Reading nanobody mutations against a DinB-like protein

The target is a DinB-like domain-containing protein from Paenibacillus: MEIELEVIQSMLVKFKSEGKWTLQAISQLSEEDITWSPNQESNSIANLVAHIRGCVHSRIETIFYDIADSRDRDKEFEYGLKMSIEEAYNMTKESFDIIIQYLEHLSFNPNLLLSQPFTNRPLLYSVK

The starting nanobody, numbered sequentially along its chain, is: EVQLVESGGGLVQAGGSLRLSCVASGILFRYSLLAWYRQPPGNERDWVATIFGKKIDYADSVKGRFTVSRDNAKNTLYLQMNSLEPEDTATYYCWDRKNDIWGQGTLVTVSS

Backbone model:
């Protein structure tokens, strides 16, 4: 197994577990908790969620998937940025899903698929 | 629910062209690794092409004759097939790697 593949698999394990833990933590917060910051110089959880989503957009969506740049970085750091629990959860989930799917596809080699067209790597036989 | 539906197959003379479509639903289409496969009559399913982000790969047997493209707004993957040969006769399938889901296929018959 190539070193690059082992690194990708380790990152996948890490991001999957961190994603799950982070979503569970957000689900336990109130909207006030999400939007709160101690002062104008400190980031709220809303700011961090928006910033992470913006980074994923800039680093993965725009560069690799050639998706048009729609990032508003200034809004990510806006003092008092309001965000519902549902918005924070969904935005965080999108960030992790994009990262994980990108990493999963990086490890794909179509020339290694078996001659049985209805099976994939986790299965030995075709899937309906 | 994840679903892939191929269309555009038919009967065409050798040297002709066809464009296949695969309409996807229930997936993050623009982030997906999608592929075209084909199954010639009485044979195993063969890889044709893969699209993942900006990267498009083709099997040697179709390179230069087939072109993959997609329309993210329509959740549609395309296979433009030019300079068709009788050996291209097959049922063509699209495939979504993440969910390991196949379409039901569209038959292409190339007559000499």

All structures and binding outcomes here are computational estimates, and none has been measured.

What happens when the binder takes p.Ser32Ala and p.Leu33Val in CDR1, p.Gly53Pro in CDR2 and p.Asp100Leu in CDR3?

Prediction: The mutant ranks lower than the start. Neither has a reliable docked position, so contacts cannot explain the difference. The start remains the working design.

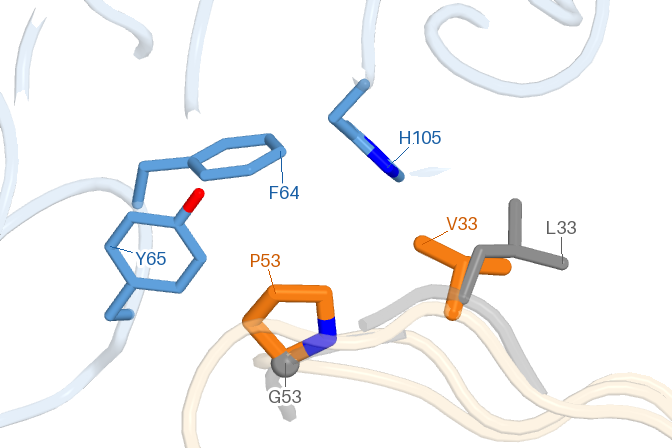
Mutations p.Leu33Val and p.Gly53Pro are shown with target Phe64, Tyr65 and His105, with old side chains gray, new ones orange and target residues blue. Dashes in these pictures mark polar contacts in a single prediction; the text counts only contacts that most of the models share.

How does p.Gly53Lys fare alone?

Prediction: Computed binding goes down. A long, positive side chain replaces flexible glycine, but the placement stays too uncertain to show why that hurts.

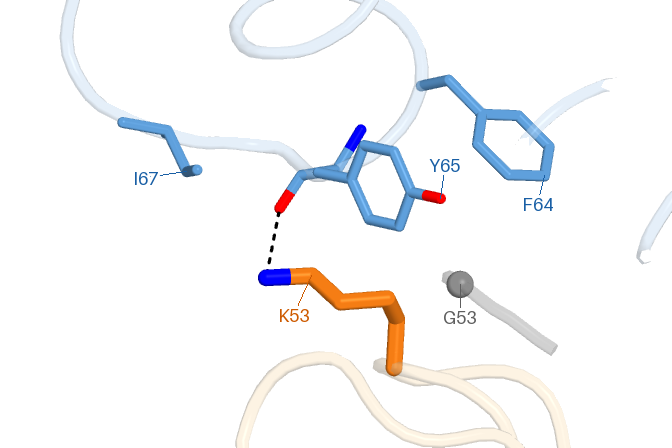
Mutation p.Gly53Lys is shown with target Phe64, Tyr65 and Ile67.

What about p.Leu28Phe and p.Leu33Pro in CDR1, with p.Asp57Glu in CDR2 and p.Lys98Arg in CDR3?

Prediction: This combination ranks worse and is dropped. There is still no dependable interface to interpret.

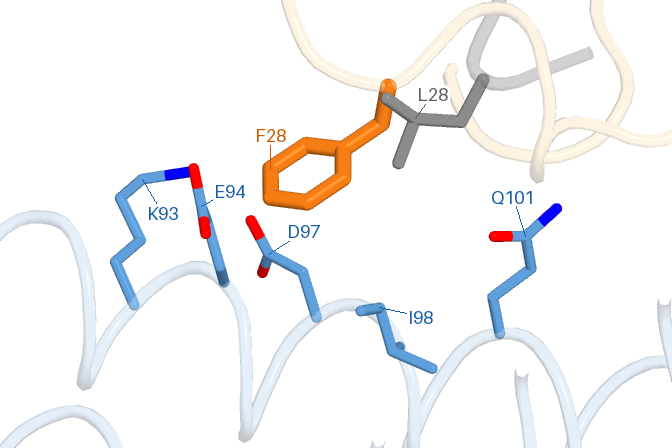
Mutation p.Leu28Phe is shown with target Glu94, Asp97, Ile98 and Gln101.

What does p.Thr50Val do in CDR2?

Prediction: It ranks far higher and becomes the working design. Swapping a hydroxyl for a methyl yields a credible pose, with Val50 grazing target Pro110. A nonpolar group plausibly suits that neighbor, though so light a contact hardly explains the size of the gain.

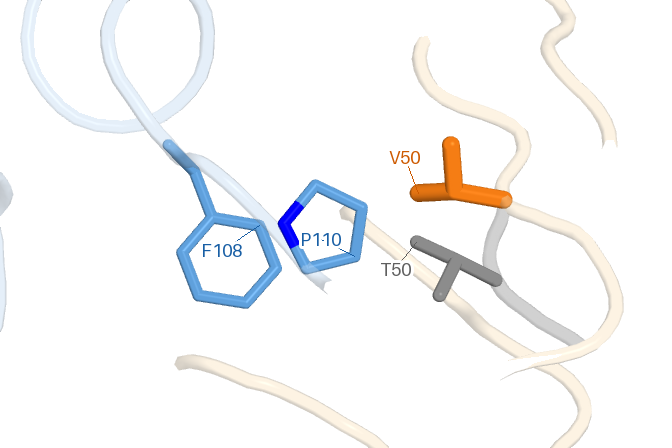
Mutation p.Thr50Val is shown with target Phe108 and Pro110.

How does the binder respond to p.Leu33Pro, p.Lys55Gly, p.Ile56Thr and p.Lys98Arg?

Prediction: The set is computed to be strongly unfavorable, and the pose becomes uncertain. In the working design, binder Leu33 rests against target His105 and Phe108, and Lys55 against target Phe64. Lys98 only brushes target Gln101, while Ile56 has no lasting contact. Lost packing at 33 and 55 is a likely cause, but neither is tested alone.

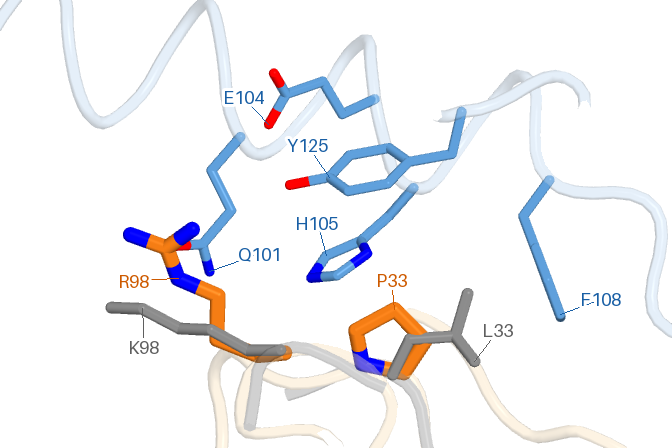
Mutations p.Leu33Pro and p.Lys98Arg are shown with target Gln101, His105 and Phe108.

What follows from reversing a CDR3 charge with p.Arg97Glu?

Prediction: The mutant ranks worse. Binder Arg97 hydrogen-bonds to the backbone of target Glu104 and lies against His105 and Phe108. Glu97 instead bonds to target His105 and Asn109, the pose shifts, and binder Trp47 loses its packing on target Asn111. Here the new bonds apparently do not repay the losses.

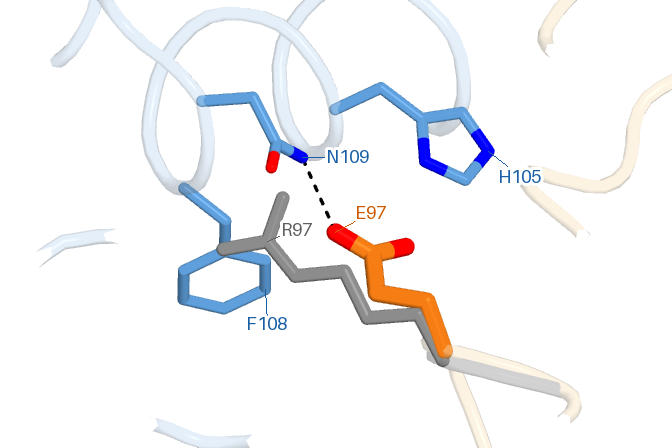
Mutation p.Arg97Glu is shown with target His105, Phe108 and Asn109.

Where do p.Leu33Asn, p.Gly53Met, p.Lys55Tyr and p.Trp95Gln lead?

Prediction: Computed binding falls sharply, leaving no trustworthy pose. Binder Leu33 and CDR3 residue Trp95 both cover target Phe108, and Trp95 also meets Leu113. Polar amides probably suit this greasy patch poorly, although the added bulk at 53 and 55 may contribute.

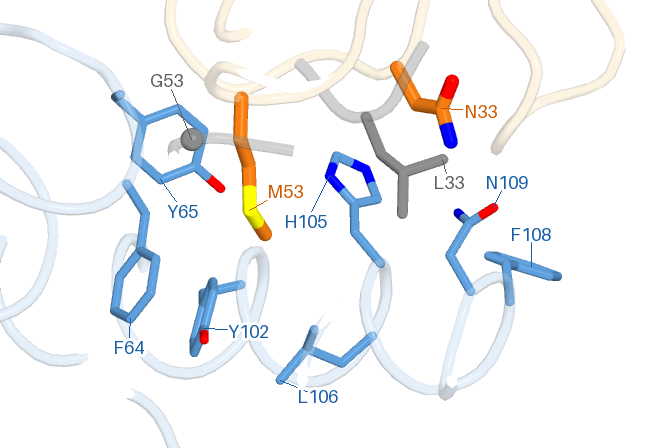
Mutations p.Gly53Met and p.Leu33Asn are shown with target Phe64, Tyr65, His105 and Phe108.

What is the effect of p.Leu33Pro, p.Val50Thr, p.Ile56Thr and p.Asp100Arg?

Prediction: The mutant ranks far lower and no longer docks convincingly. Binder Ile56 and Asp100 have no stable contacts to lose. Restoring Thr50 undoes the earlier gain and may be enough, though the binder also gives up the leucine that covers target His105 and Phe108.

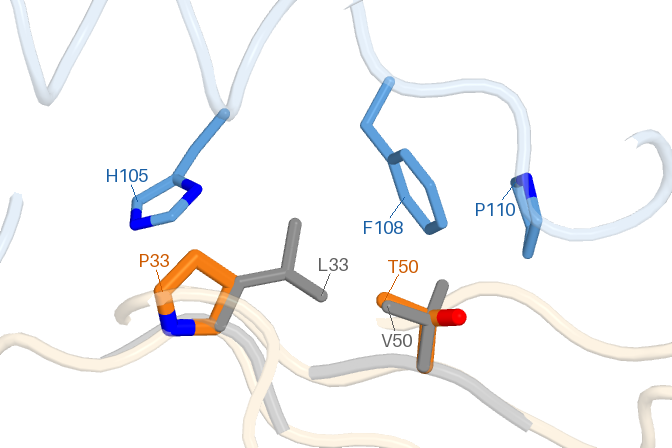
Mutations p.Leu33Pro and p.Val50Thr are shown with target His105, Phe108 and Pro110.

How do p.Tyr31His and p.Leu33Gly in CDR1 combine with p.Gly53Tyr and p.Lys54Arg in CDR2?

Prediction: They rank worse, in a different pose. Binder Tyr53 takes over the contacts Tyr31 made with target Glu61, Tyr65 and Ile67, while His31 moves to target Asp97 and Ile98. Binder Gly33 bonds to target Gln101 through its backbone but lacks leucine's packing. Arg54 leans on target Ile67, without Lys54's bonds to the backbone of Ile63 and Phe64. The new arrangement seems a poorer trade overall.

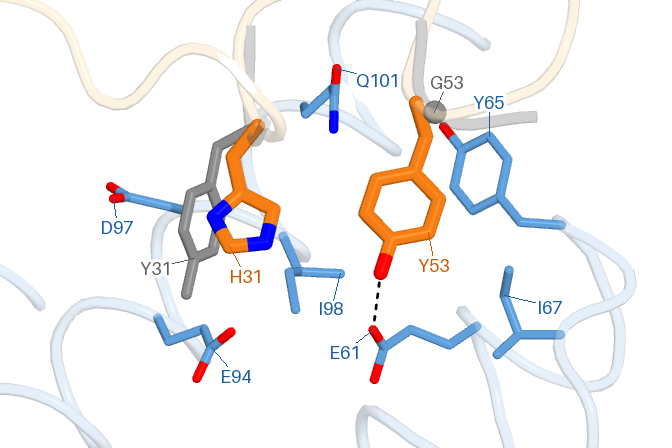
Mutations p.Tyr31His and p.Gly53Tyr are shown with target Glu61, Tyr65, Ile67, Asp97 and Ile98.

What does p.Tyr31Arg do by itself?

Prediction: It is computed to be unfavorable. Binder Arg31 turns tyrosine's hydrogen bond with target Glu61 into a salt bridge and still packs on Tyr65 and Ile67. However, the pose shifts: binder Arg30 loses target Asp66 and Ile67, and Leu33 leaves target Phe108 for Gln101 and Glu104. Those disturbances may outweigh the charge pairing.

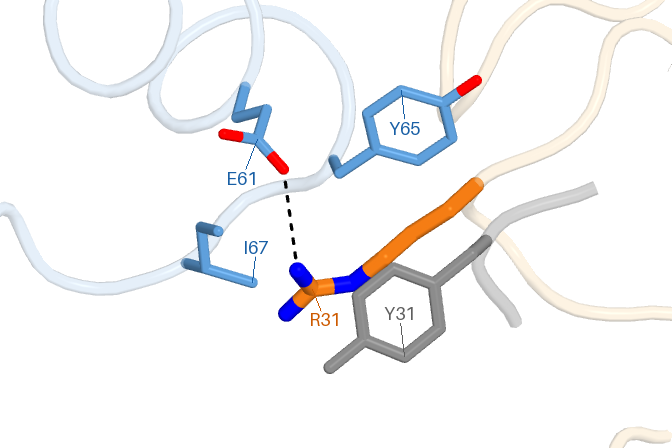
Mutation p.Tyr31Arg is shown with target Glu61, Tyr65 and Ile67.

How does p.Arg97Leu compare with the working design?

Prediction: It ranks much worse. Binder Leu97 keeps contact with target Phe108 but loses His105 and the bond to Glu104's backbone. Closer packing by binder Val50 does not compensate, suggesting that position 97 needs a side chain able to hydrogen-bond.

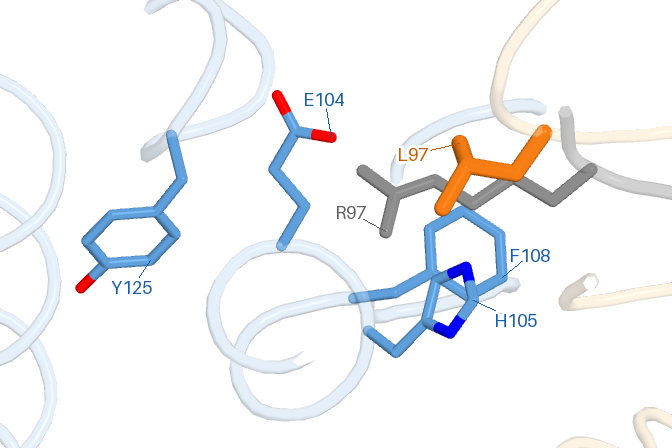
Mutation p.Arg97Leu is shown with target Glu104, His105 and Phe108.

And what of p.Gly53Asp?

Prediction: Computed binding drops steeply, and the pose is no longer reliable. Binder Gly53 just skims target Phe64 and Tyr65. Since lysine also hurts here, in the starting background, glycine's small size or backbone freedom may matter more than charge.

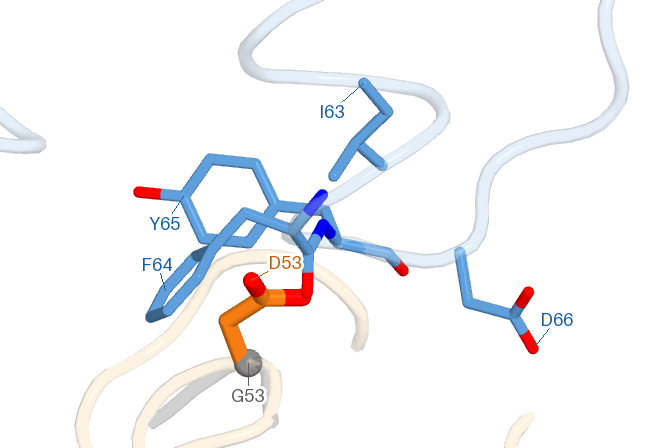
Mutation p.Gly53Asp is shown with target Ile63, Phe64, Tyr65 and Asp66.

What comes of p.Arg30Gly, p.Tyr31Phe, p.Phe52Tyr and p.Lys54Glu?

Prediction: The mutant ranks far lower, with no settled placement. It removes the groups by which binder Arg30 and Tyr31 bond to target Asp66's backbone and Glu61. It also adds a hydroxyl to binder Phe52, nestled among target Phe64, Tyr102, His105 and Leu106, and puts an acid at 54 beside an acidic region. Any of these could contribute.

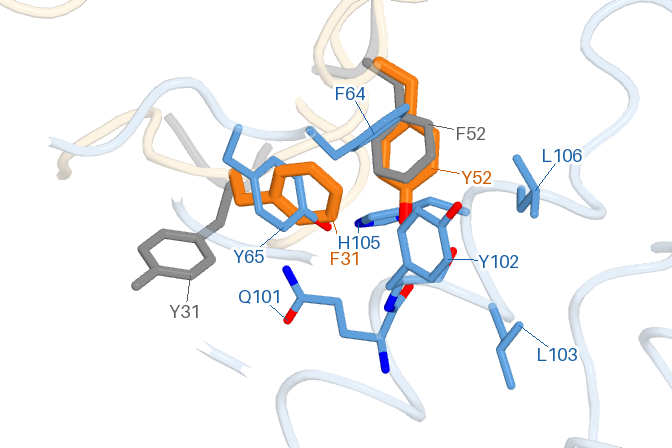
Mutations p.Tyr31Phe and p.Phe52Tyr are shown with target Phe64, Tyr65, Tyr102, His105 and Leu106.

What happens with p.Arg30Gly, p.Tyr31Arg, p.Lys55Arg and p.Arg97Glu together?

Prediction: This mutant ranks higher and becomes the working design. Binder Arg31 forms a salt bridge with target Glu61, bonds to Gln101 and packs on Tyr65, Ile67 and Ile98. Binder Glu97 now pairs with target Arg121 and bonds to His105 and Tyr125. Val50 settles against target Phe108 and Pro110, while Gly30 and Arg55 touch the target more lightly than their predecessors. Arg31 and Glu97 each rank lower alone, so their value evidently depends on the accompanying mutations.

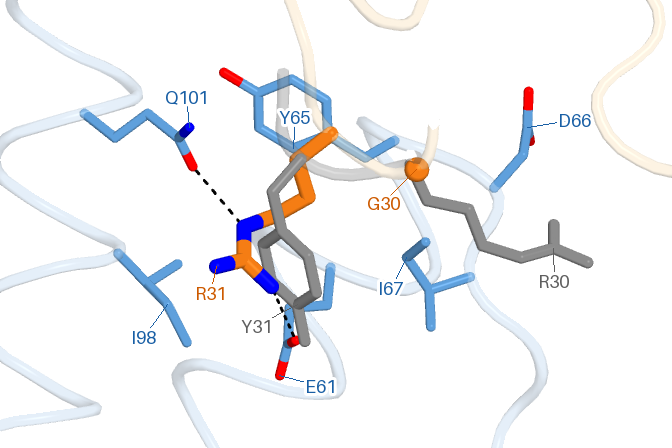
Mutations p.Tyr31Arg and p.Arg30Gly are shown with target Glu61, Tyr65, Asp66, Ile67, Ile98 and Gln101.

What does p.Arg31Tyr do in this background?

Prediction: Computed binding goes down. Binder Tyr31 still meets target Glu61, Tyr65 and Ile67, but the salt bridge and the contacts with Ile98 and Gln101 disappear. Binder Glu97 also loses its bond to target Tyr125. This isolates arginine's benefit here, plausibly from its charge and reach.

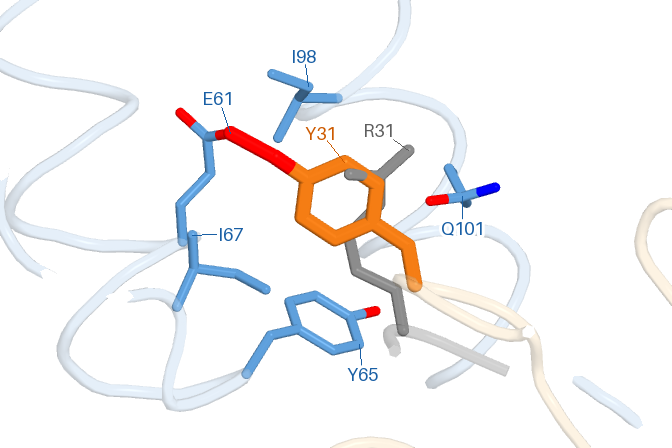
Mutation p.Arg31Tyr is shown with target Glu61, Tyr65, Ile67, Ile98 and Gln101.

How do p.Gly30Arg, p.Arg31Tyr, p.Arg55Glu and p.Glu97Arg fare?

Prediction: They rank far worse, without a credible pose. The binder gives up its charge pairs with target Glu61 and Arg121. Yet this mutant differs from the well-docked p.Thr50Val design only by glutamate in place of Lys55. That points to Glu55, perhaps because an acid sits badly near target Phe64 and the neighboring Asp66.

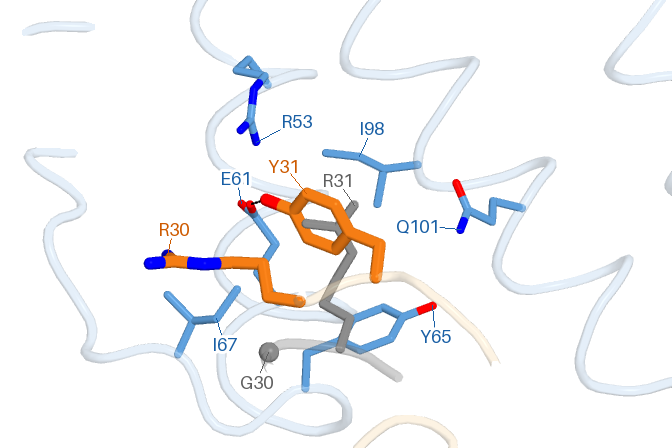
Mutations p.Arg31Tyr and p.Gly30Arg are shown with target Glu61, Tyr65, Ile67 and Gln101.

The best design carries p.Arg30Gly, p.Tyr31Arg, p.Thr50Val, p.Lys55Arg and p.Arg97Glu. It ranks far above the start, with moderate confidence in its modelled interface.

Its sequence is: EVQLVESGGGLVQAGGSLRLSCVASGILFGRSLLAWYRQPPGNERDWVAVIFGKRIDYADSVKGRFTVSRDNAKNTLYLQMNSLEPEDTATYYCWDEKNDIWGQGTLVTVSS

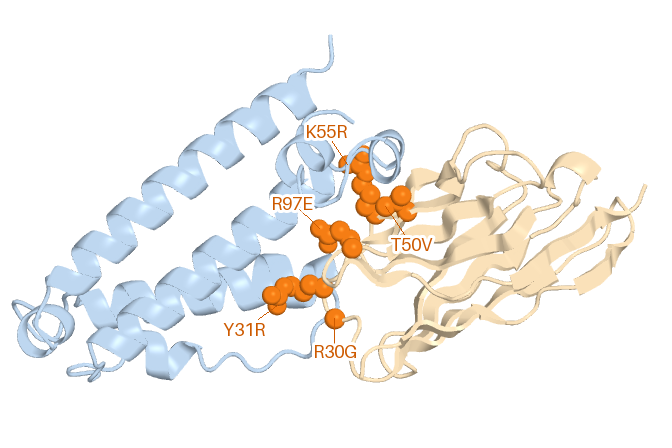
The whole complex is shown with the target pale blue, the binder pale orange and the side chains that differ from the start as orange spheres.

The predictions favor a binder with a nonpolar center flanked by matched charges. Binder Leu33, Val50, Phe52 and Trp95 cover target Phe64, His105, Leu106, Phe108, Pro110 and Leu113. Framework residues Tyr37, Arg45, Trp47 and Trp102 extend the interface across target Pro110, Asn111, Leu113 and Leu114, though their roles are untested by mutation.

On one flank, binder Arg31 pairs with target Glu61, and Lys54 grips the backbone of target Ile63 and Phe64 while pairing with Asp66. On the other, binder Glu97 meets target His105, Arg121 and Tyr125. Arg31 and Glu97 are favored in combination, alongside Gly30 and Arg55.

The predictions also favor keeping Gly53 and avoiding threonine at 50, an acid at 55 and leucine at 97. Replacing Leu33 or Trp95 looks risky, although that evidence comes only from combined mutations.